Engineer: How does this nanobody sit on its target, a LysR family transcriptional regulator from Hyphomicrobiales?

Target: MAALVQTLAVAEHLNFRHAANALGIAQSSVSARVKALEEDLGILLFERHARGVRLTEAGRHFIEQVATGIDQLDHAVRTAGMAGCASASMP

Starting nanobody: DVQLVESGGGVVQPGGSLRLSCVASGYTFSFLIMGWYRQAPGKEREKVAHIINTTNVDYADSAKGRFTISRDESKNTVYLQMNSLRPEDTAAYYCRAFAARLLRVYWGQGTLVTVSS

The two are predicted to dock like this:
């Protein structure tokens, strides 16, 4: 979960320092978490260049799949609450 | 409260053009992803185009060369310029936005595009 939030922040800012500042944590922590996620996935999500950070093709696909997965999870929670609990208050 | 409002749909002849707009409100940050999906009668919803951040654009094969997605510098408005429209482009077109800071995806109510000869 932490690695995902940090990865999304880097995708938003395209800069590890700016992402770290936005999250209120050390840049080294963001960098380490993103690297660990890349190693777990066996793919690179970002490329570092002289002028900044870019998403790789795999990184763009991953970010979109994360958004889709979040949407599907949110839908599943809403649907389960509506279908499974006629007597309970919905949050 | 985040809302996405589409506009620009309508009825047009084959070969015509339309420009769709989607204005988002209720989110003070930039959406990480904004994009357009469509659903024709009896078909599943499919991606047409999206933009990640301000520069990373992707198009479905059916849209390449004919449609252009673009984004306002304010970061909360996305457009779809649709040229050389065909009858198979007839569908409801939906705006989609991913708010990374909320971990939420939002959808508009849709705007209808009809291409008829």
């Amino acid at each position: 979960m932490a690695a995902l939030v940090q990865t999304l922040a880097v995708a938003e800012h395209l800069n590890f320092r700016h992402a770290a500042n936005a999250l209120g944590i050390a840049q080294s922590s963001v960098s380490a978490r993103v690297k660990a996620l890349e190693e777990d996935l066996g793919i690179l999500l970002f490329e570092r260049h002289a002028r900044g950070v870019r998403l790789t093709e795999a990184g763009r696909h991953f970010i979109e799949q994360v958004a889709t997965g979040i949407d599907q999870l949110d839908h599943a929670v809403r649907t389960a609450g509506m279908a499974g609990c006629a007597s309970a208050s919905m949050p | 409260d985040v809302q996405l409002v589409e506009s620009g749909g309508g009825v047009v002849q084959p070969g015509g053009s339309l420009r769709l707009s989607c204005v988002a409100s209720g989110y003070t940050f930039s959406f990480l992803i904004m994009g357009w999906y469509r659903q024709a009668p009896g078909k599943e919803r499919e991606k047409v185009a999206h933009i990640i951040n301000t520069t990373n654009v992707d198009y479905a094969d059916s849209a390449k060369g004919r449609f252009t997605i673009s984004r306002d510098e304010s970061k909360n408005t996305v457009y779809l310029q649709m040229n050389s429209l065909r009858p198979e482009d007839t569908a409801a077109y939906y705006c989609r936005a991913f708010a990374a800071r909320l971990l939420r995806v939002y959808w508009g109510q849709g705007t209808l595009v009809t291409v008829s000869s």

Analyst: Every structure and binding effect here is predicted, not measured. Numbering is sequential along each chain. The binder lies across a largely helical face. Its Leu32 and Ile33 in CDR1 and Phe98, Leu103 and Val105 in CDR3 cover a hydrophobic patch formed by target Leu8, Ala11, Ile63, Ala67 and Ile70. CDR2 reaches target Leu14, Arg60 and Glu64, while framework Tyr37 and Trp107 hydrogen-bond to target Glu64 and Asp71, respectively.

Engineer: Binder Asn53 hydrogen-bonds to the backbone of target Ala11 and Glu12, Phe98 covers target Leu8, Ala67 and Ile70, and Leu103 meets that Ile70. Are N53G, F98L and L103V likely to reinforce the interaction?

Analyst: No, likely undermined, and severely. Gly53 has no steady contact and Leu98 only grazes the target, though Val103 still reaches target Ile70. Lost hydrogen bonds and thinner packing probably both contribute.

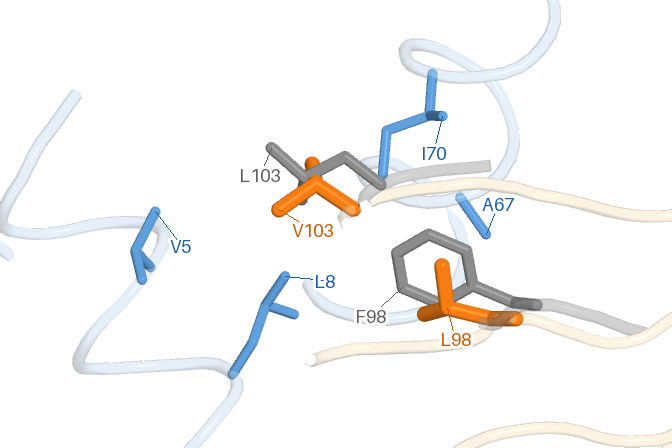
F98L and L103V beside target Leu8, Ala67 and Ile70, with old side chains gray, new ones orange and target residues blue. These views use one predicted model apiece and draw its polar contacts as dashes; the text follows the consensus of the predictions, so the two can differ.

Engineer: Binder Ile52 rests on target Arg60, and Arg96 forms a salt bridge with target Glu64 and a hydrogen bond with Thr68. What verdict would you give I52V with R96L?

Analyst: Favourable; predicted binding goes up, and this becomes the parent. Val52 nestles among target Leu55, Arg60, Ile63 and Glu64. Leu96 makes no steady contact, but framework Lys47 now pairs with target Glu64. The smaller valine may seat CDR2 better, although neither edit is isolated.

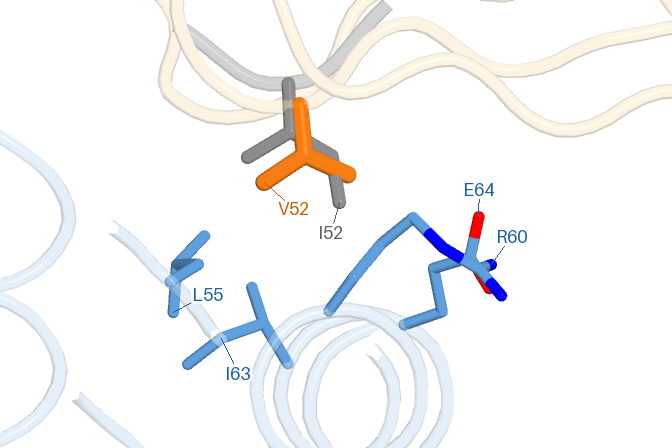
I52V with target Leu55, Arg60, Ile63 and Glu64.

Engineer: In this parent, binder Asp58 forms a salt bridge with target Arg60, near the acidic Glu57 and Glu64, and Asn53 holds the target backbone. Does the N53G, D58G variant lose affinity?

Analyst: Yes, much predicted affinity is lost. Neither glycine keeps steady contact, and the binder shifts, bringing its Tyr27 to target Glu12. Those polar side chains probably anchor CDR2.

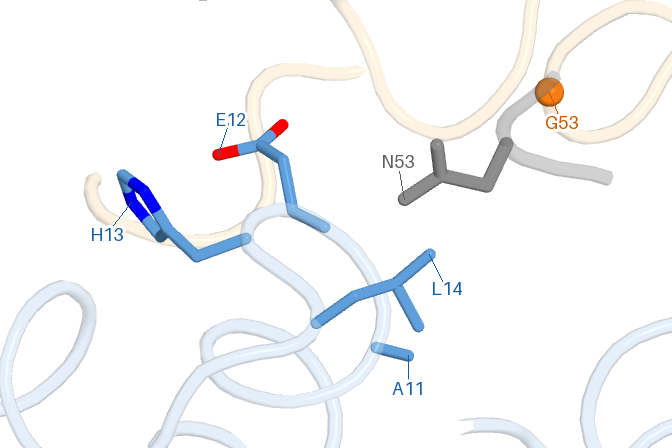
N53G with target Ala11, Glu12, His13 and Leu14.

Engineer: Binder Leu32 sits against target Ala11, Glu12 and Ile63, Arg101 bonds to target Glu12 and His13, and Leu103 touches target Ile70. Summarise the consequence of L32F, R101I and L103Y.

Analyst: Greatly reduced predicted binding, with no reliable placement on the target. Aromatic rings may crowd the patch, and isoleucine cannot replace arginine's salt bridge.

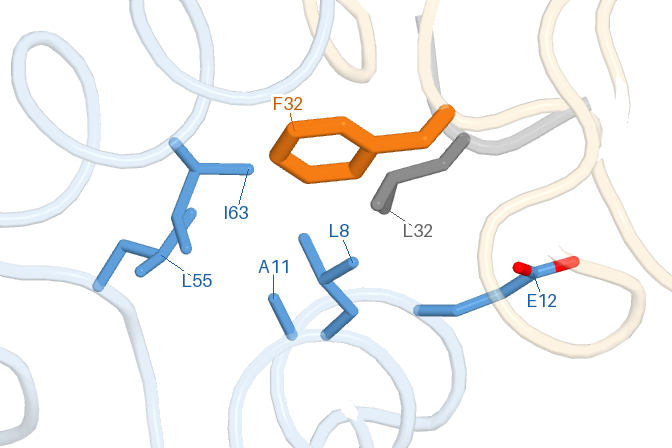
L32F with target Leu8, Ala11, Glu12 and Ile63.

Engineer: Binder Asp58 pairs with target Arg60, Leu103 meets target Ile70, and Arg104 lies near the like-charged target Arg78. Which way would D58M, L103F and R104G move binding?

Analyst: Sharply downward, by prediction. Met58 and Gly104 lack steady contacts, Phe103 moves to target Leu4, Val5 and Leu8, and binder His50 loses target Glu64. The new packing apparently cannot offset the lost polar contacts.

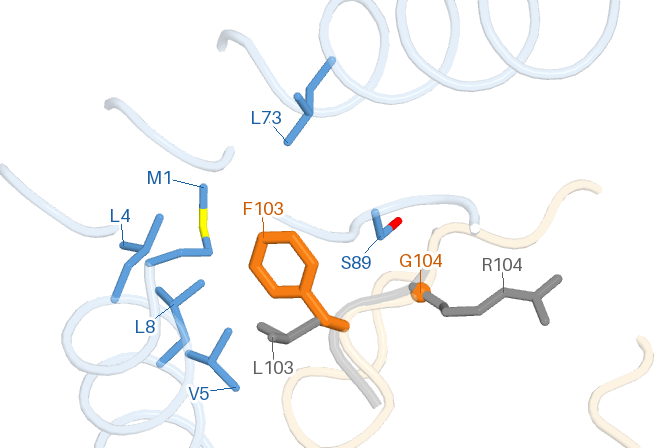
L103F and R104G near target Leu4, Val5 and Leu8, with the parent overlaid on the new pose.

Engineer: Binder Ile33 contacts target Ile63 and Glu64, Val105 contacts target Ala67 and Asp71, and Asp58 pairs with target Arg60. Do I33Q, D58W and V105N hurt binding?

Analyst: Yes, they are predicted to hurt it badly, leaving no trustworthy pose. Putting polar amides against nonpolar surface while removing a salt bridge is a plausible cause.

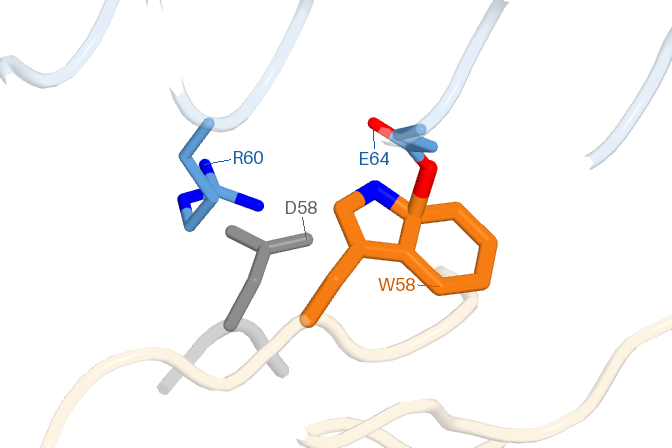
D58W with target Arg60 and Glu64.

Engineer: Binder Val52 sits among target Leu55, Arg60, Ile63 and Glu64, and Phe98 covers the hydrophobic patch. Are V52Y and F98W likely to strengthen the interaction?

Analyst: No, likely much weakened, and the docking becomes uncertain. Both edits add bulk at well-packed sites, so either may overfill its space.

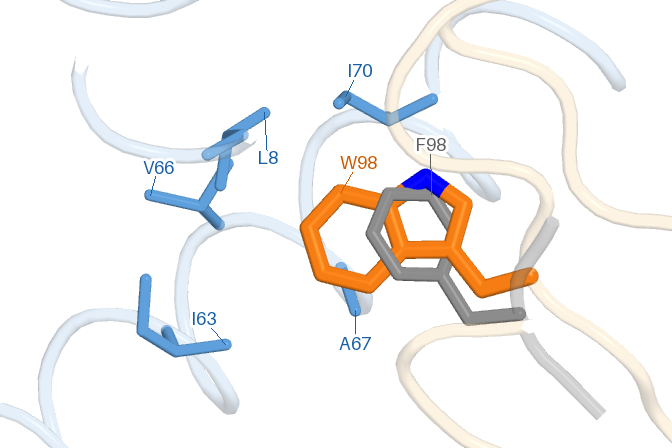
F98W with target Leu8, Ile63, Ala67 and Ile70.

Engineer: Binder His50 hydrogen-bonds to target Glu64, Ala100 brushes target Leu8 and Glu12, and Val105 lies on target Ala67 and Asp71. Your verdict on H50Y, A100Y and V105S?

Analyst: Unfavourable; predicted binding goes down. Tyr50 bonds to target Arg60 instead, Tyr100 gains packing and a bond to target His13, and Ser105 keeps only target Asp71. Binder Ile33 and Val52 also lose target Glu64, so the additions may come at the expense of the central fit.

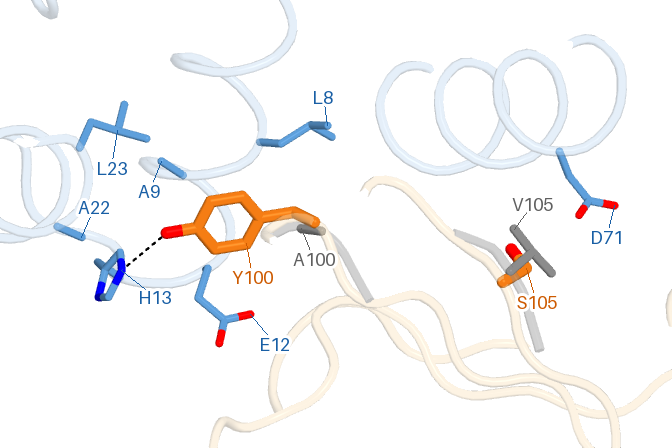
A100Y and V105S with target Leu8, Ala9, Glu12, His13 and Asp71.

Engineer: Binder Leu32 and Arg101 both meet target Glu12, by packing and by salt bridge. Does the L32F, R101H variant lose affinity?

Analyst: Yes, the predicted loss is large, and no convincing pose emerges. Histidine is shorter than arginine and mostly neutral, so it probably forfeits the salt bridge. The phenylalanine could also be responsible.

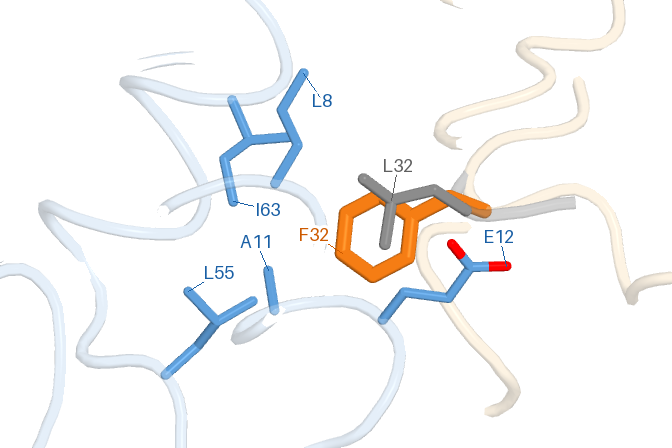
L32F beside target Ala11, Glu12, Leu55 and Ile63.

Engineer: Binder Leu32 spans target Ala11 and Ile63, and Asp58 pairs with target Arg60. Summarise the effect of L32P with D58N.

Analyst: Heavily reduced binding is expected, without a settled complex. Proline may distort CDR1, while asparagine keeps aspartate's size but not its charge.

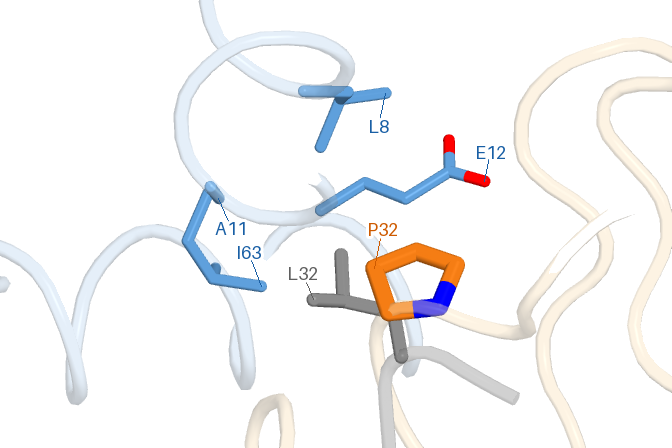
L32P with target Leu8, Ala11, Glu12 and Ile63.

Engineer: Binder Ser30 grazes target Glu12, Val57 grazes target Arg60, and Arg104 is near target Arg78. In what direction, if any, would S30L, V57I and R104S move binding?

Analyst: Upward, by prediction, making this candidate the parent. Leu30 and Ile57 remain marginal contacts, and Ser104 just brushes target Ile70. Relief of repulsion from target Arg78 may help, but it isn't isolated, and R104G also removed that charge in a candidate that fared poorly.

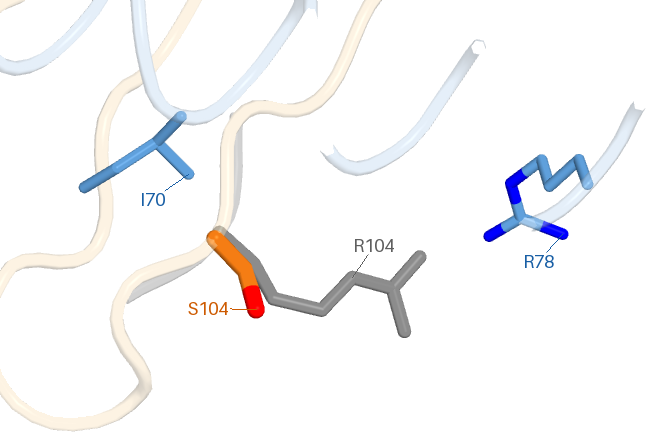
R104S with target Ile70 and Arg78.

Engineer: Now binder Leu32 contacts target Ala11, Glu12 and Ile63, Ile57 skims target Arg60, and Ala100 rests on target Leu8. Do L32I, I57V and A100L hurt binding?

Analyst: Yes, substantially, in the prediction. Ile32 and Val57 keep the same partners, and Leu100 adds target Glu12. However, binder Phe98 loses target Leu8, and Arg101 its bond to target His13. Leu100 may displace its neighbours, though these modest changes hardly explain so large a drop.

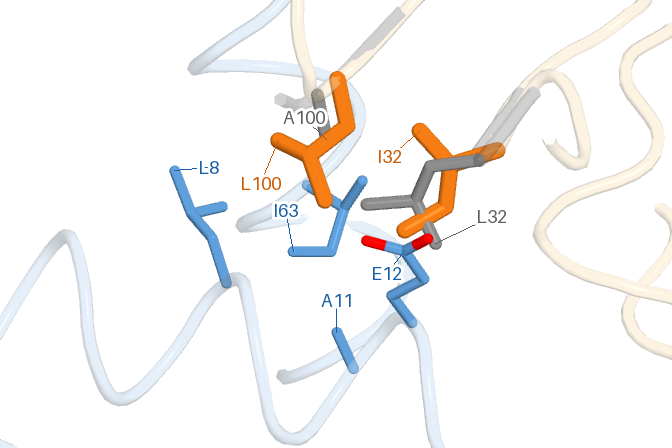
L32I and A100L with target Leu8, Ala11, Glu12 and Ile63.

Engineer: Binder Asn53 holds the target backbone, Asn56 lies on target Leu55 and Arg60, and Asp58 pairs with that arginine. Are N53M, N56Y and D58Q likely to reinforce the interaction?

Analyst: No, likely undermined severely, with no dependable binding position. CDR2 gains bulk while losing a hydrogen-bonding amide and a negative charge, any of which could matter.

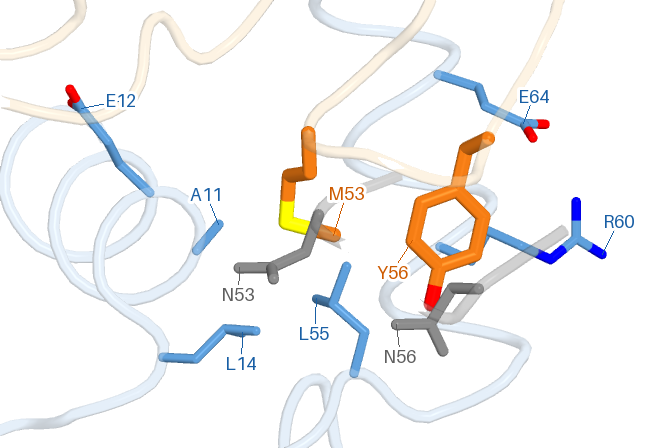
N53M and N56Y with target Ala11, Glu12, Leu14, Leu55 and Arg60.

Engineer: Binder Phe29 just reaches target Glu12, and Asn53 bonds to the backbone there and at Ala11. What verdict for F29G with N53H?

Analyst: Unfavourable; modelled binding falls. Gly29 has no steady contact. His53 still touches target Leu14 and bonds to the Glu12 backbone, but not to Ala11. Histidine seems only a partial substitute, and glycine may loosen CDR1.

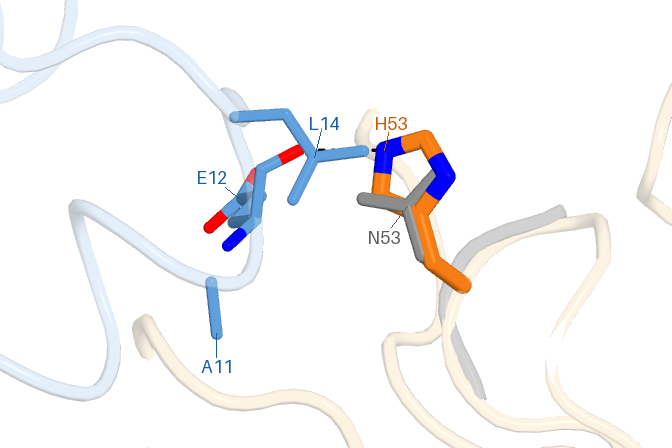
N53H with target Ala11, Glu12 and Leu14.

Engineer: Binder Phe98 covers target Leu8, Ala67 and Ile70, with Leu103 also on Ile70. Does the F98L, L103P variant lose affinity?

Analyst: Yes, predicted affinity falls steeply, and the placement is unreliable. Leucine probably underfills the ring's site, as it appeared to earlier, and proline may bend CDR3.

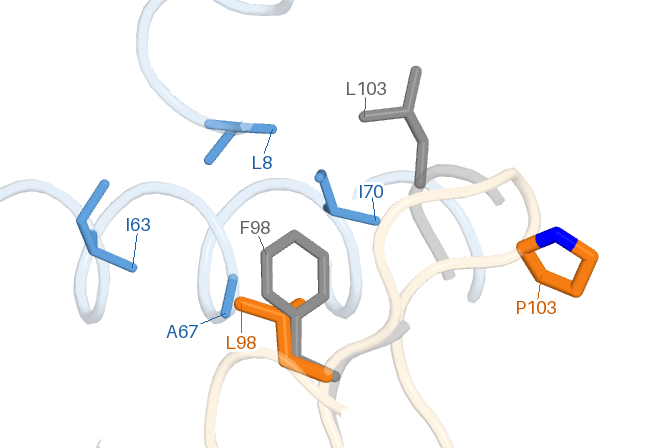
F98L and L103P with target Leu8, Ala67 and Ile70, the variant overlaid on the parent's pose.

Engineer: Binder Leu32 lies against target Ala11, Glu12 and Ile63, and Asp58 against target Arg60. Summarise L32R with D58N.

Analyst: Strongly reduced predicted binding, and no credible docking. Although target Glu12 is close, arginine would bring charge into a largely nonpolar site, and Asn58 cannot form the salt bridge.

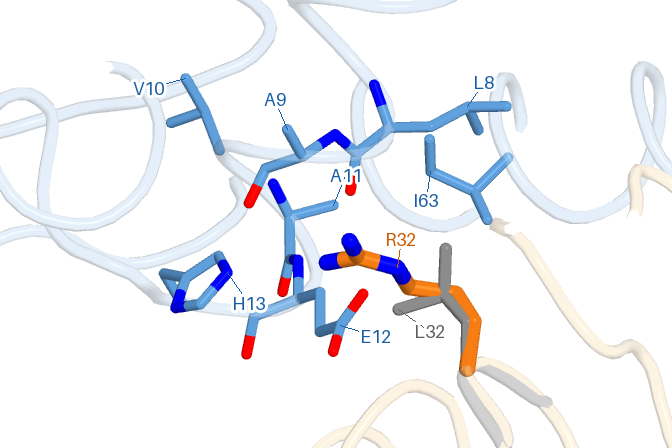
L32R near target Ala11, Glu12 and Ile63, the variant overlaid on the parent's pose.

Engineer: Binder Phe29 lightly touches target Glu12, while Leu32 packs there more closely. Which way would F29V and L32P move binding?

Analyst: Far downward, by prediction, with the pose left in doubt. Proline again accompanies a large loss, this time with Asp58 intact, which suggests CDR1 tolerates it poorly. Val29 may contribute too.

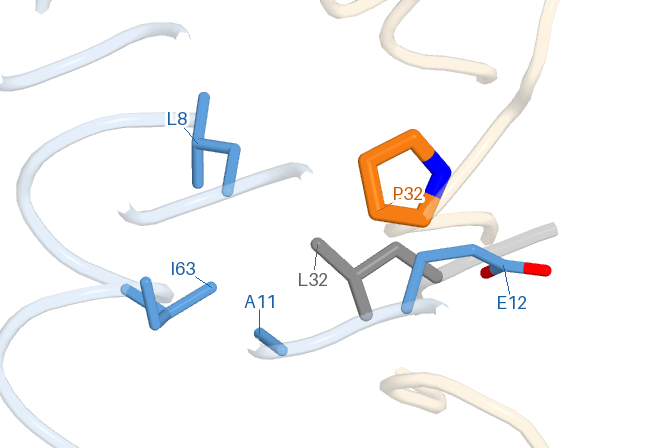
L32P beside target Ala11, Glu12 and Ile63.

Engineer: Binder His50 bonds to target Glu64, while Leu103 and, faintly, Ser104 touch target Ile70. Do H50R, L103Y and S104I hurt binding?

Analyst: Yes, a large loss is expected, with no well-defined complex. Arginine could pair with target Glu64 but might be repelled by the neighbouring Arg60, and the larger CDR3 residues may not fit.

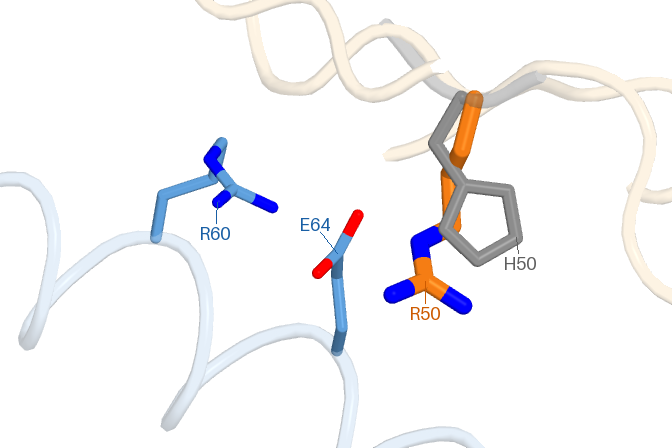
H50R with target Arg60 and Glu64, the variant overlaid on the parent's pose.

Engineer: Which design comes out best, and what does this target want?

Analyst: The parent carrying S30L, I52V, V57I, R96L and R104S. It is predicted to bind better than the start, with a confidently modelled interface.

Final nanobody: DVQLVESGGGVVQPGGSLRLSCVASGYTFLFLIMGWYRQAPGKEREKVAHIVNTTNIDYADSAKGRFTISRDESKNTVYLQMNSLRPEDTAAYYCLAFAARLLSVYWGQGTLVTVSS

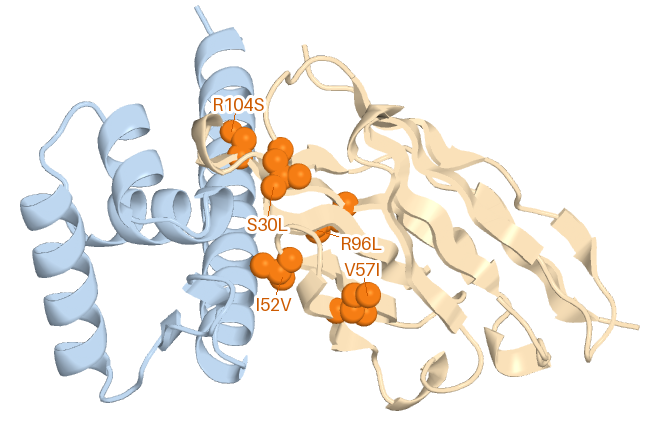
The final complex, with the target pale blue, the binder pale orange and side chains that differ from the start as orange spheres.

Analyst: The predictions favor closely fitted hydrophobic side chains over target Leu8, Ala11, Ile63, Ala67 and Ile70: binder Leu32, Ile33, Phe98, Leu103 and Val105, with a small Ala100 alongside and a compact Val52 near target Arg60.

Around that core, they favor matched polar partners. Binder Asn53 holds the backbone of target Ala11 and Glu12, Arg101 meets target Glu12 and His13, Asp58 pairs with target Arg60, His50 and Lys47 engage target Glu64, and Trp107 bonds to target Asp71. Binder Arg96 appears dispensable, and the peripheral positions 30, 57 and 104 allow change.

Because every candidate combines edits, individual assignments remain inferences. Still, the predictions argue against enlarging or shrinking the core residues, putting proline or polar groups among them, or giving up the binder's Asn53, Asp58 or Arg101.